# Nanobody substitutions against a putative plasmid stabilization system protein

The target is a putative plasmid stabilization system protein from *Treponema primitia*.

Target sequence: MRKIIWAKHGENAFDNILKYIIENSGSINASKVYDEIIGKIELLKSERVTTRKSQELLEIGINDVFEINVKPWKIYYKILNNNKLISIQYILDTRRNIEEVLLNLVIENKI

Starting nanobody and first baseline, numbered sequentially: DVQLVESGGGLVQPGGSLRLSCAASESIFGDSSMAWYRQGPGEQRELVAVIIKNGGIAYADSVKGRFTISRDNAKNMVYLLMSNLRPEDTAVYYCNRYYDDPWGQGTQVTVSS

This is the structural model for those sequences.
């Protein structure tokens, strides 16, 4: 099975999402979103599971980032250490401008 | 490499209380969100509570009102105060920082008459 680690900017993105939900929707809803995101990430522990690369990142020359969806969130990850390690890079709210967010992350070396 | 060690579990009667502790080998709690999880026999780990680095706290519906998560950044500790315990709270309890590997050994909580 693959191990899961989190890049710093992935951690920060998850924190920001949970904090936003706690403040606007309450702690029970935040716990549900936490479980949904973690549940999807659990699928990536299987070495046989690989999702599609991010098309938006491919278009700007980043070819090693994959995406997995849990509506309305999109989770970005890398596969490292000869398919033994998943590094969670970022989590994005797809109701926002995906291309603008990703471009800024690349410019700031956050993804 | 941060080591996480859970303690404070034990055997308790329904309605009882326990305080779980999570110690980290390095000072990470002030700059990280921390969570408690639990896993019953043959079950997947489930979130119990999370404390966000900038202050927010969330609880699973099954424990809200009965459990309290807190942290002491100076001591590099996270706590779970469990009150009014029920048999369905029986599980191995783990702390972790975003479901990262590796996990600690956990601490067993058993609620039985």
């Amino acid at each position: 099975m693959r191990k899961i680690i989190w890049a710093k900017h992935g951690e920060n993105a998850f924190d920001n999402i949970l904090k936003y939900i706690i403040e606007n929707s309450g702690s029970i809803n935040a716990s549900k979103v936490y479980d949904e995101i973690i549940g999807k990430i659990e699928l990536l522990k299987s070495e046989r599971v690989t999702t599609r690369k991010s098309q938006e990142l491919l278009e700007i020359g980043i070819n090693d980032v994959f995406e997995i969806n849990v509506k309305p969130w999109k989770i970005y990850y890398k596969i490292l250490n000869n398919n033994k390690l998943i590094s969670i890079q970022y989590i994005l709210d797809t109701r926002r401008n995906i291309e603008e967010v990703l471009l800024n992350l690349v410019i700031e070396n956050k993804i | 490499d941060v080591q996480l060690v859970e303690s404070g579990g034990g055997l308790v009667q329904p309605g009882g209380s326990l305080r779980l502790s999570c110690a980290a080998s390095e000072s990470i709690f002030g700059d990280s969100s921390m969570a408690w999880y639990r896993q019953g026999p043959g079950e997947q780990r489930e979130l119990v509570a999370v404390i966000i680095k900038n202050g927010g706290i969330a609880y699973a519906d099954s424990v809200k009102g009965r459990f309290t998560i807190s942290r002491d950044n100076a001591k590099n500790m996270v706590y779970l105060l469990m009150s009014n315990l029920r048999p369905e709270d029986t599980a191995v309890y783990y702390c972790n920082r975003y479901y990262d590997d590796p996990w600690g050994q956990g601490t067993q909580v058993t609620v039985s008459s």

All structures and effects described here come from computation, not from experiment.

## Ile52→Tyr

Following Ile52→Tyr in CDR2, the target is predicted to be bound far worse than by the baseline. The original isoleucine rests against Asp15 and Leu18 on a target helix, whereas the mutant cannot be placed reliably. An aromatic ring is probably too bulky here.

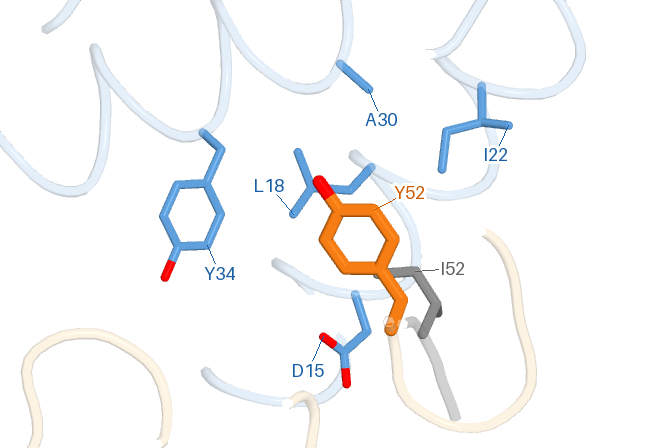
Ile52→Tyr near target Asp15, Leu18 and Tyr34, with the old side chain gray, the new one orange and target residues blue. In every panel, a dashed line is a polar contact in that particular model; only those that persist from model to model count as bonds in the text.

## Tyr99→Trp

With Tyr99→Trp in CDR3, the binder's modelled hold on the target is essentially unchanged. Both rings lie against target Ile38 and Glu42, and tryptophan adds a hydrogen bond to Glu42. The smaller ring apparently covers this patch well enough, and the baseline keeps tyrosine.

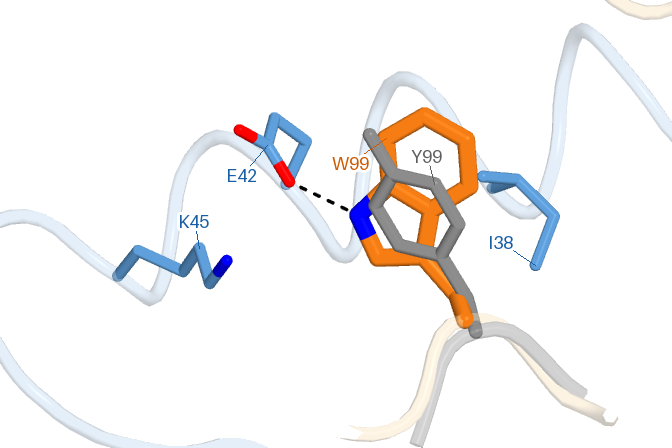
Tyr99→Trp with target Ile38, Glu42 and Lys45.

## Gly56→Tyr

Predicted affinity after Gly56→Tyr in CDR2 stands far below that of the baseline. Glycine only grazes target Ile22, and the mutant yields no trustworthy complex. The large, rigid ring may not fit between loop and helix.

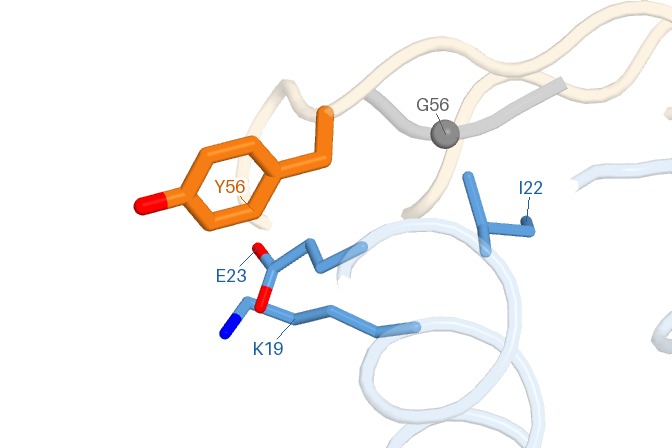
Gly56→Tyr with target Lys19, Ile22 and Glu23.

## Ser33→Tyr

For this binder, Ser33→Tyr in CDR1 is expected to hinder binding severely. Serine donates a hydrogen bond to target Asp15, while with tyrosine the binding arrangement is uncertain. Tyrosine also has a hydroxyl, but probably holds it too far out and crowds the site.

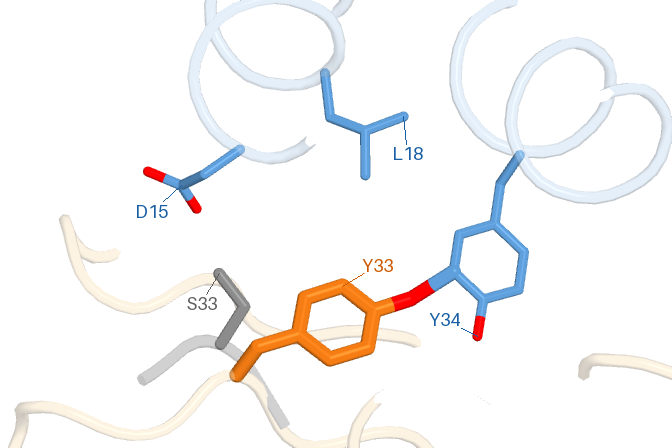
Ser33→Tyr with target Asp15, Leu18 and Tyr34.

## Tyr99→Glu

It would seem that Tyr99→Glu leaves predicted affinity far lower. The baseline's ring covers target Ile38 and Glu42, and no dependable complex emerges without it. Glutamate likely gives up nonpolar contact while bringing negative charge toward the already acidic Glu42.

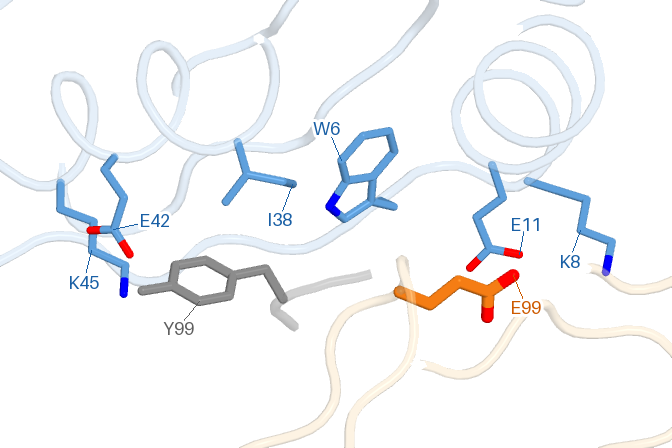
Tyr99→Glu laid onto the baseline's pose, with target residues including Ile38, Glu42 and Lys45.

## Ile52→Leu

Following Ile52→Leu, the target is predicted to be bound better than by the baseline. Isoleucine contacts target Asp15 and Leu18, whereas leucine contacts Leu18 and Lys19. Branching one carbon farther from the backbone may suit the nonpolar parts of these side chains better. This mutant becomes the baseline.

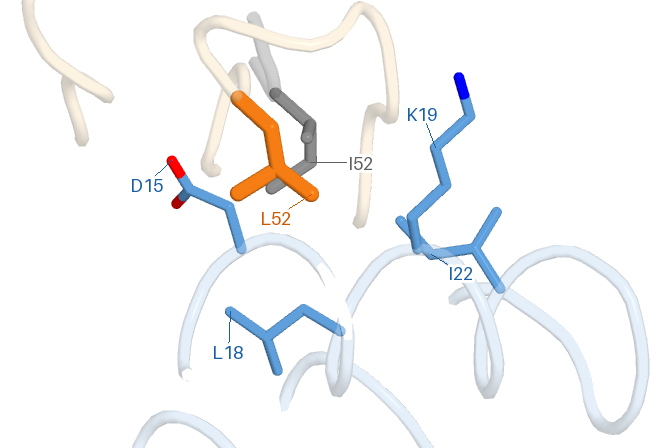
Ile52→Leu with target Asp15, Leu18, Lys19 and Ile22.

## Ile57→Phe

With Ile57→Phe in CDR2, the computed hold on the target stays about the same. Either side chain merely brushes target Ile22 and Ser27, so the ring seems to find little to grip. The binder's neighbouring Ala58 loses contact with Ile22, and the substitution is not kept.

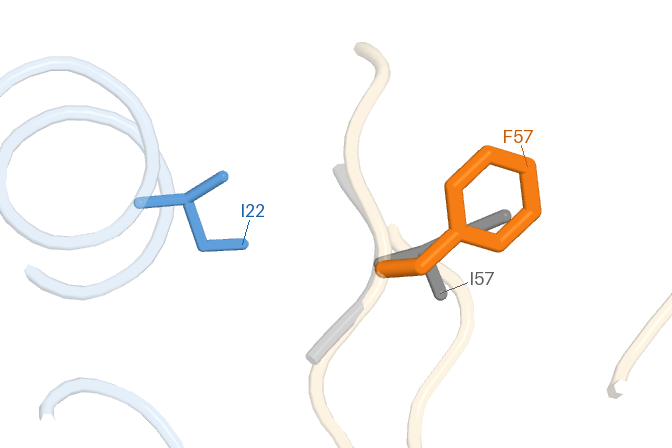
Ile57→Phe beside target Ile22.

## Leu52→Thr

Predicted affinity after Leu52→Thr falls below that of the baseline. Leucine's packing against target Leu18 and Lys19 gives way to a glancing contact with Asp15, and binder Tyr59 loses its backbone hydrogen bond to target Ser27. Threonine is probably too short and polar to fill the space.

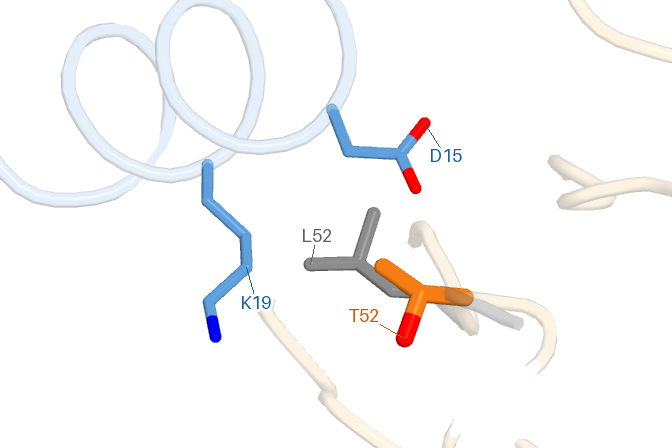
Leu52→Thr with target Asp15 and Lys19, the old binder laid onto the new pose.

## Asn54→Asp

For this binder, Asn54→Asp in CDR2 is roughly neutral for predicted binding. Both residues sit against target Lys19, but aspartate replaces a backbone hydrogen bond to it with a salt bridge. Meanwhile, binder Asp31 loses its salt bridge to target Lys8. The gain and losses may cancel, and asparagine stays.

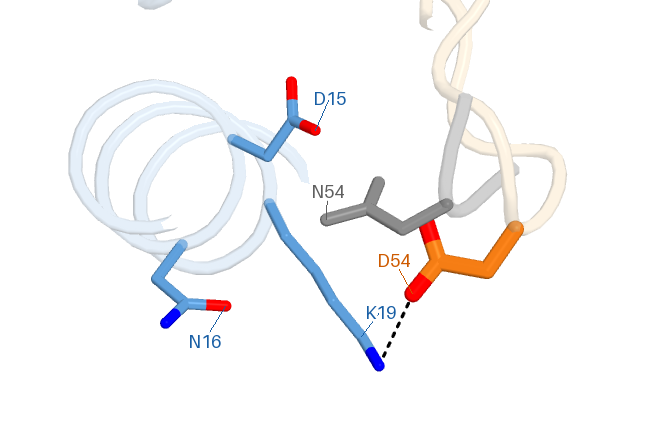
Asn54→Asp with target Asp15, Asn16 and Lys19.

## Lys53→Ile

It would seem that Lys53→Ile in CDR2 leaves modelled affinity about where it was. Lysine hydrogen-bonds to target Asn12 but lies near the positive charge of target Lys8, while isoleucine has only marginal contact with Asp15. Relieving the repulsion may offset the lost bond. The baseline retains lysine.

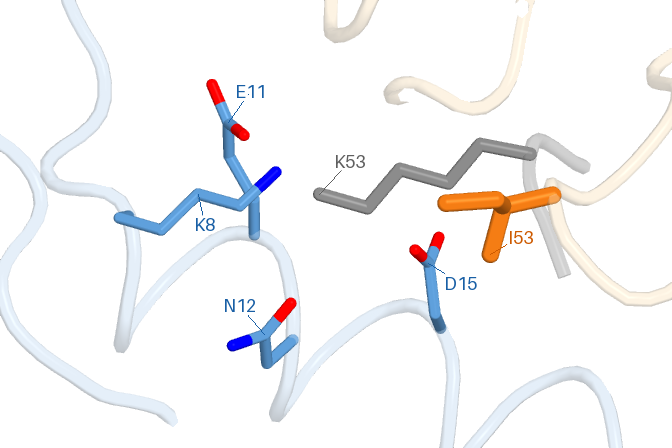
Lys53→Ile with target Lys8, Glu11, Asn12 and Asp15.

## Leu52→Glu

Following Leu52→Glu, the target is expected to be bound far worse than by the baseline. Leucine nestles against target Leu18 and Lys19, whereas the mutant has no reliable placement. Despite the nearby lysine, a carboxylate probably fits poorly beside nonpolar Leu18 and acidic Asp15.

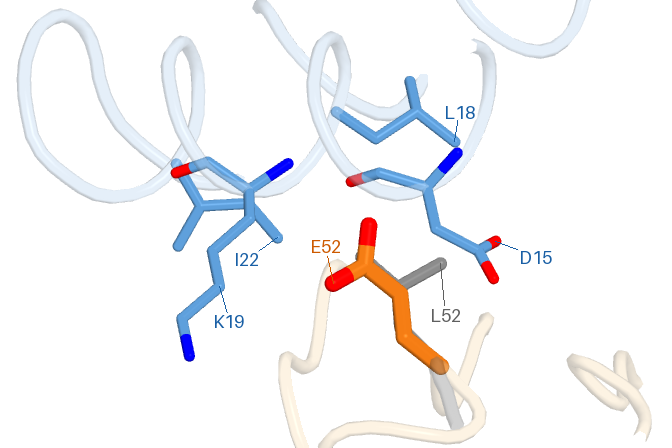
Leu52→Glu laid onto the baseline's pose, with target Asp15, Leu18, Lys19 and Ile22.

## Ala58→Ile

With Ala58→Ile in CDR2, the binder's predicted hold tightens. Alanine touches target Ile22, Ser27 and Ala30. Isoleucine keeps Ile22 and Ala30, leaves Ser27, and reaches Leu18 and Ser31. In the binder's framework, Leu47 loses contact with target Ser31 and Asp61 with target Ile28, but fuller occupation of a largely nonpolar hollow appears to outweigh this. The mutant is the new baseline.

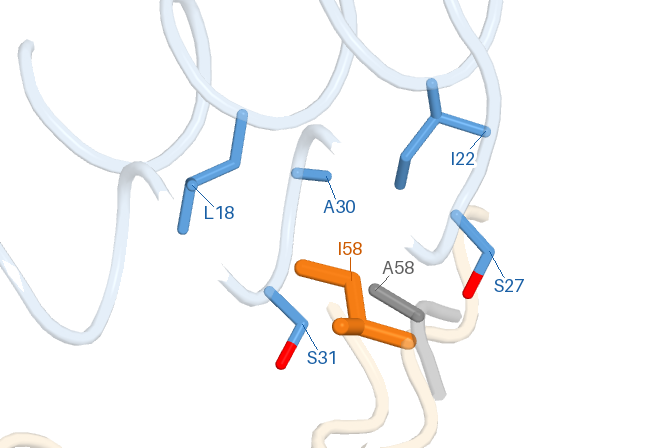
Ala58→Ile with target Leu18, Ile22, Ser27, Ala30 and Ser31.

## Asp100→Glu

Computed affinity after Asp100→Glu in CDR3 stands above that of the baseline. Both acids lie against Ile5 on the target's strand, hydrogen-bond to the backbone of Trp6, and sit near the like-charged Glu11. Binder Lys64 and Tyr98 lose contact with target Ile28 and Phe14, respectively. These contacts do not explain the gain. Glu100 is carried into the baseline.

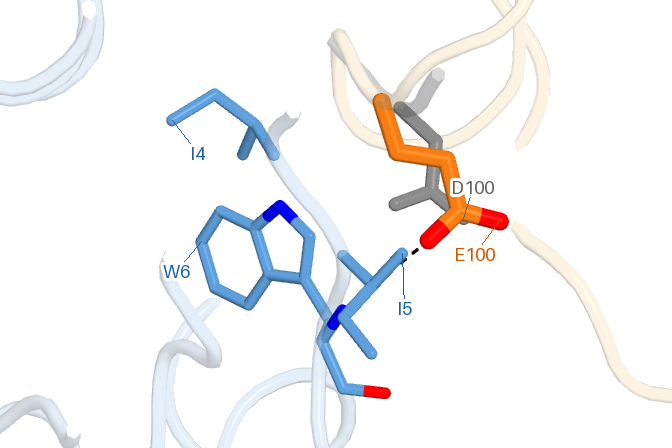
Asp100→Glu with target Ile4, Ile5 and Trp6.

## Gly56→Leu

For this binder, Gly56→Leu makes little difference to predicted binding. Where glycine only skims target Ile22, leucine packs against both Ile22 and Lys19. However, binder Asn54 loses its packing and backbone hydrogen bond with Lys19. Leucine thus seems to fit where tyrosine does not, but only by trading contacts with a neighbour. Glycine stays.

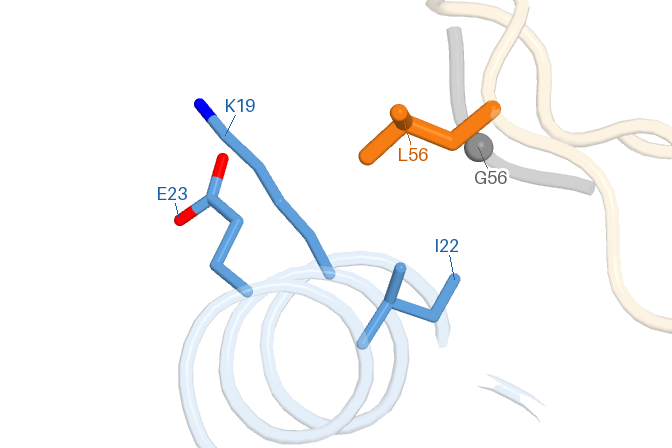
Gly56→Leu with target Lys19, Ile22 and Glu23.

## Tyr99→Phe

It would seem that Tyr99→Phe leaves expected affinity much as it was. In this baseline, tyrosine hydrogen-bonds to target Glu42. Phenylalanine cannot, but still covers Ile38 and Glu42. Together with the tryptophan and glutamate mutants, this suggests that the ring matters more than the bond. Tyrosine is retained.

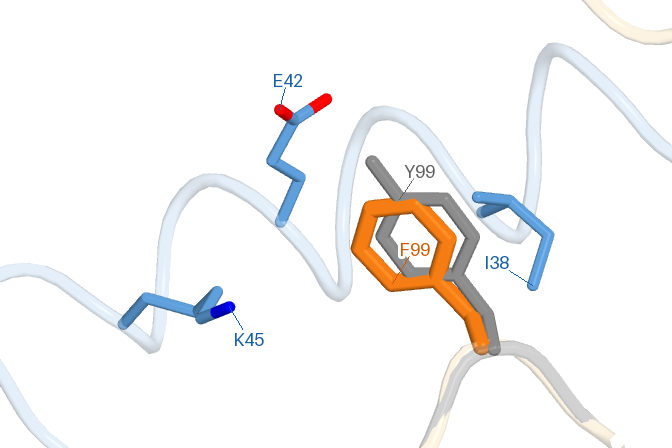
Tyr99→Phe with target Ile38, Glu42 and Lys45.

## Ser33→Asp

Following Ser33→Asp, the target is predicted to be bound far worse than by the baseline. Serine's hydrogen bond to target Asp15 is replaced by one carboxylate pressed against another. Binder Tyr98 also loses its packing on Asp15, and binder Asn54 its backbone hydrogen bond to target Lys19. Repulsion probably unsettles the surrounding contacts, so serine stays.

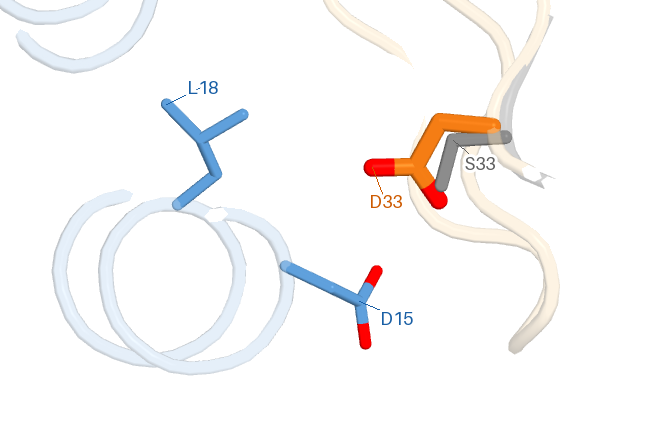
Ser33→Asp with target Asp15 and Leu18.

## The resulting design

The best design carries Ile52→Leu, Ala58→Ile and Asp100→Glu. Its interface is modelled with confidence, and it is predicted to bind far better than the starting nanobody.

Final sequence: DVQLVESGGGLVQPGGSLRLSCAASESIFGDSSMAWYRQGPGEQRELVAVILKNGGIIYADSVKGRFTISRDNAKNMVYLLMSNLRPEDTAVYYCNRYYEDPWGQGTQVTVSS

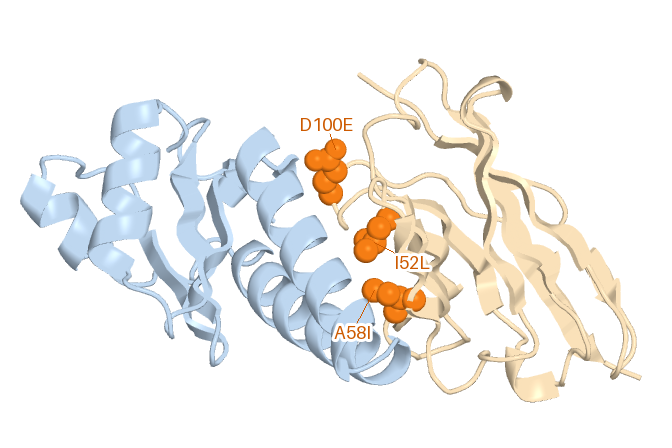
The final complex, with the target pale blue, the binder pale orange and the side chains that differ from the start as orange spheres.

## What the target wants from a binder

The predictions favor medium-sized aliphatic side chains against the helical surface around target Leu18 and Ile22: leucine at binder position 52 and isoleucine at 58. Facing target Asp15, they favor a small hydrogen-bond donor, serine, at position 33. Position 99 suits an aromatic ring over target Ile38 and Glu42, with tyrosine, phenylalanine and tryptophan about equal. Along the target's strand, glutamate is preferred to aspartate at position 100, for reasons that remain unclear.

Other modelled contacts come from binder residues that are never varied, so their importance is untested. Tyr98 and Asp101 hydrogen-bond to the target's strand, while Tyr37, Leu47 and Val50 gather around target Tyr34. Binder Asp31, Arg97 and Asp101 form salt bridges with target Lys8, Glu11 and Lys45, respectively.

The substitutions Lys53→Ile, Asn54→Asp, Gly56→Leu and Ile57→Phe are tolerated without predicted benefit, so a new contact is not necessarily a net gain. The predictions argue against tyrosine at binder positions 33, 52 and 56, a short polar residue at 52, and acidic side chains at 33, 52 and 99, where the target already presents Asp15 or Glu42.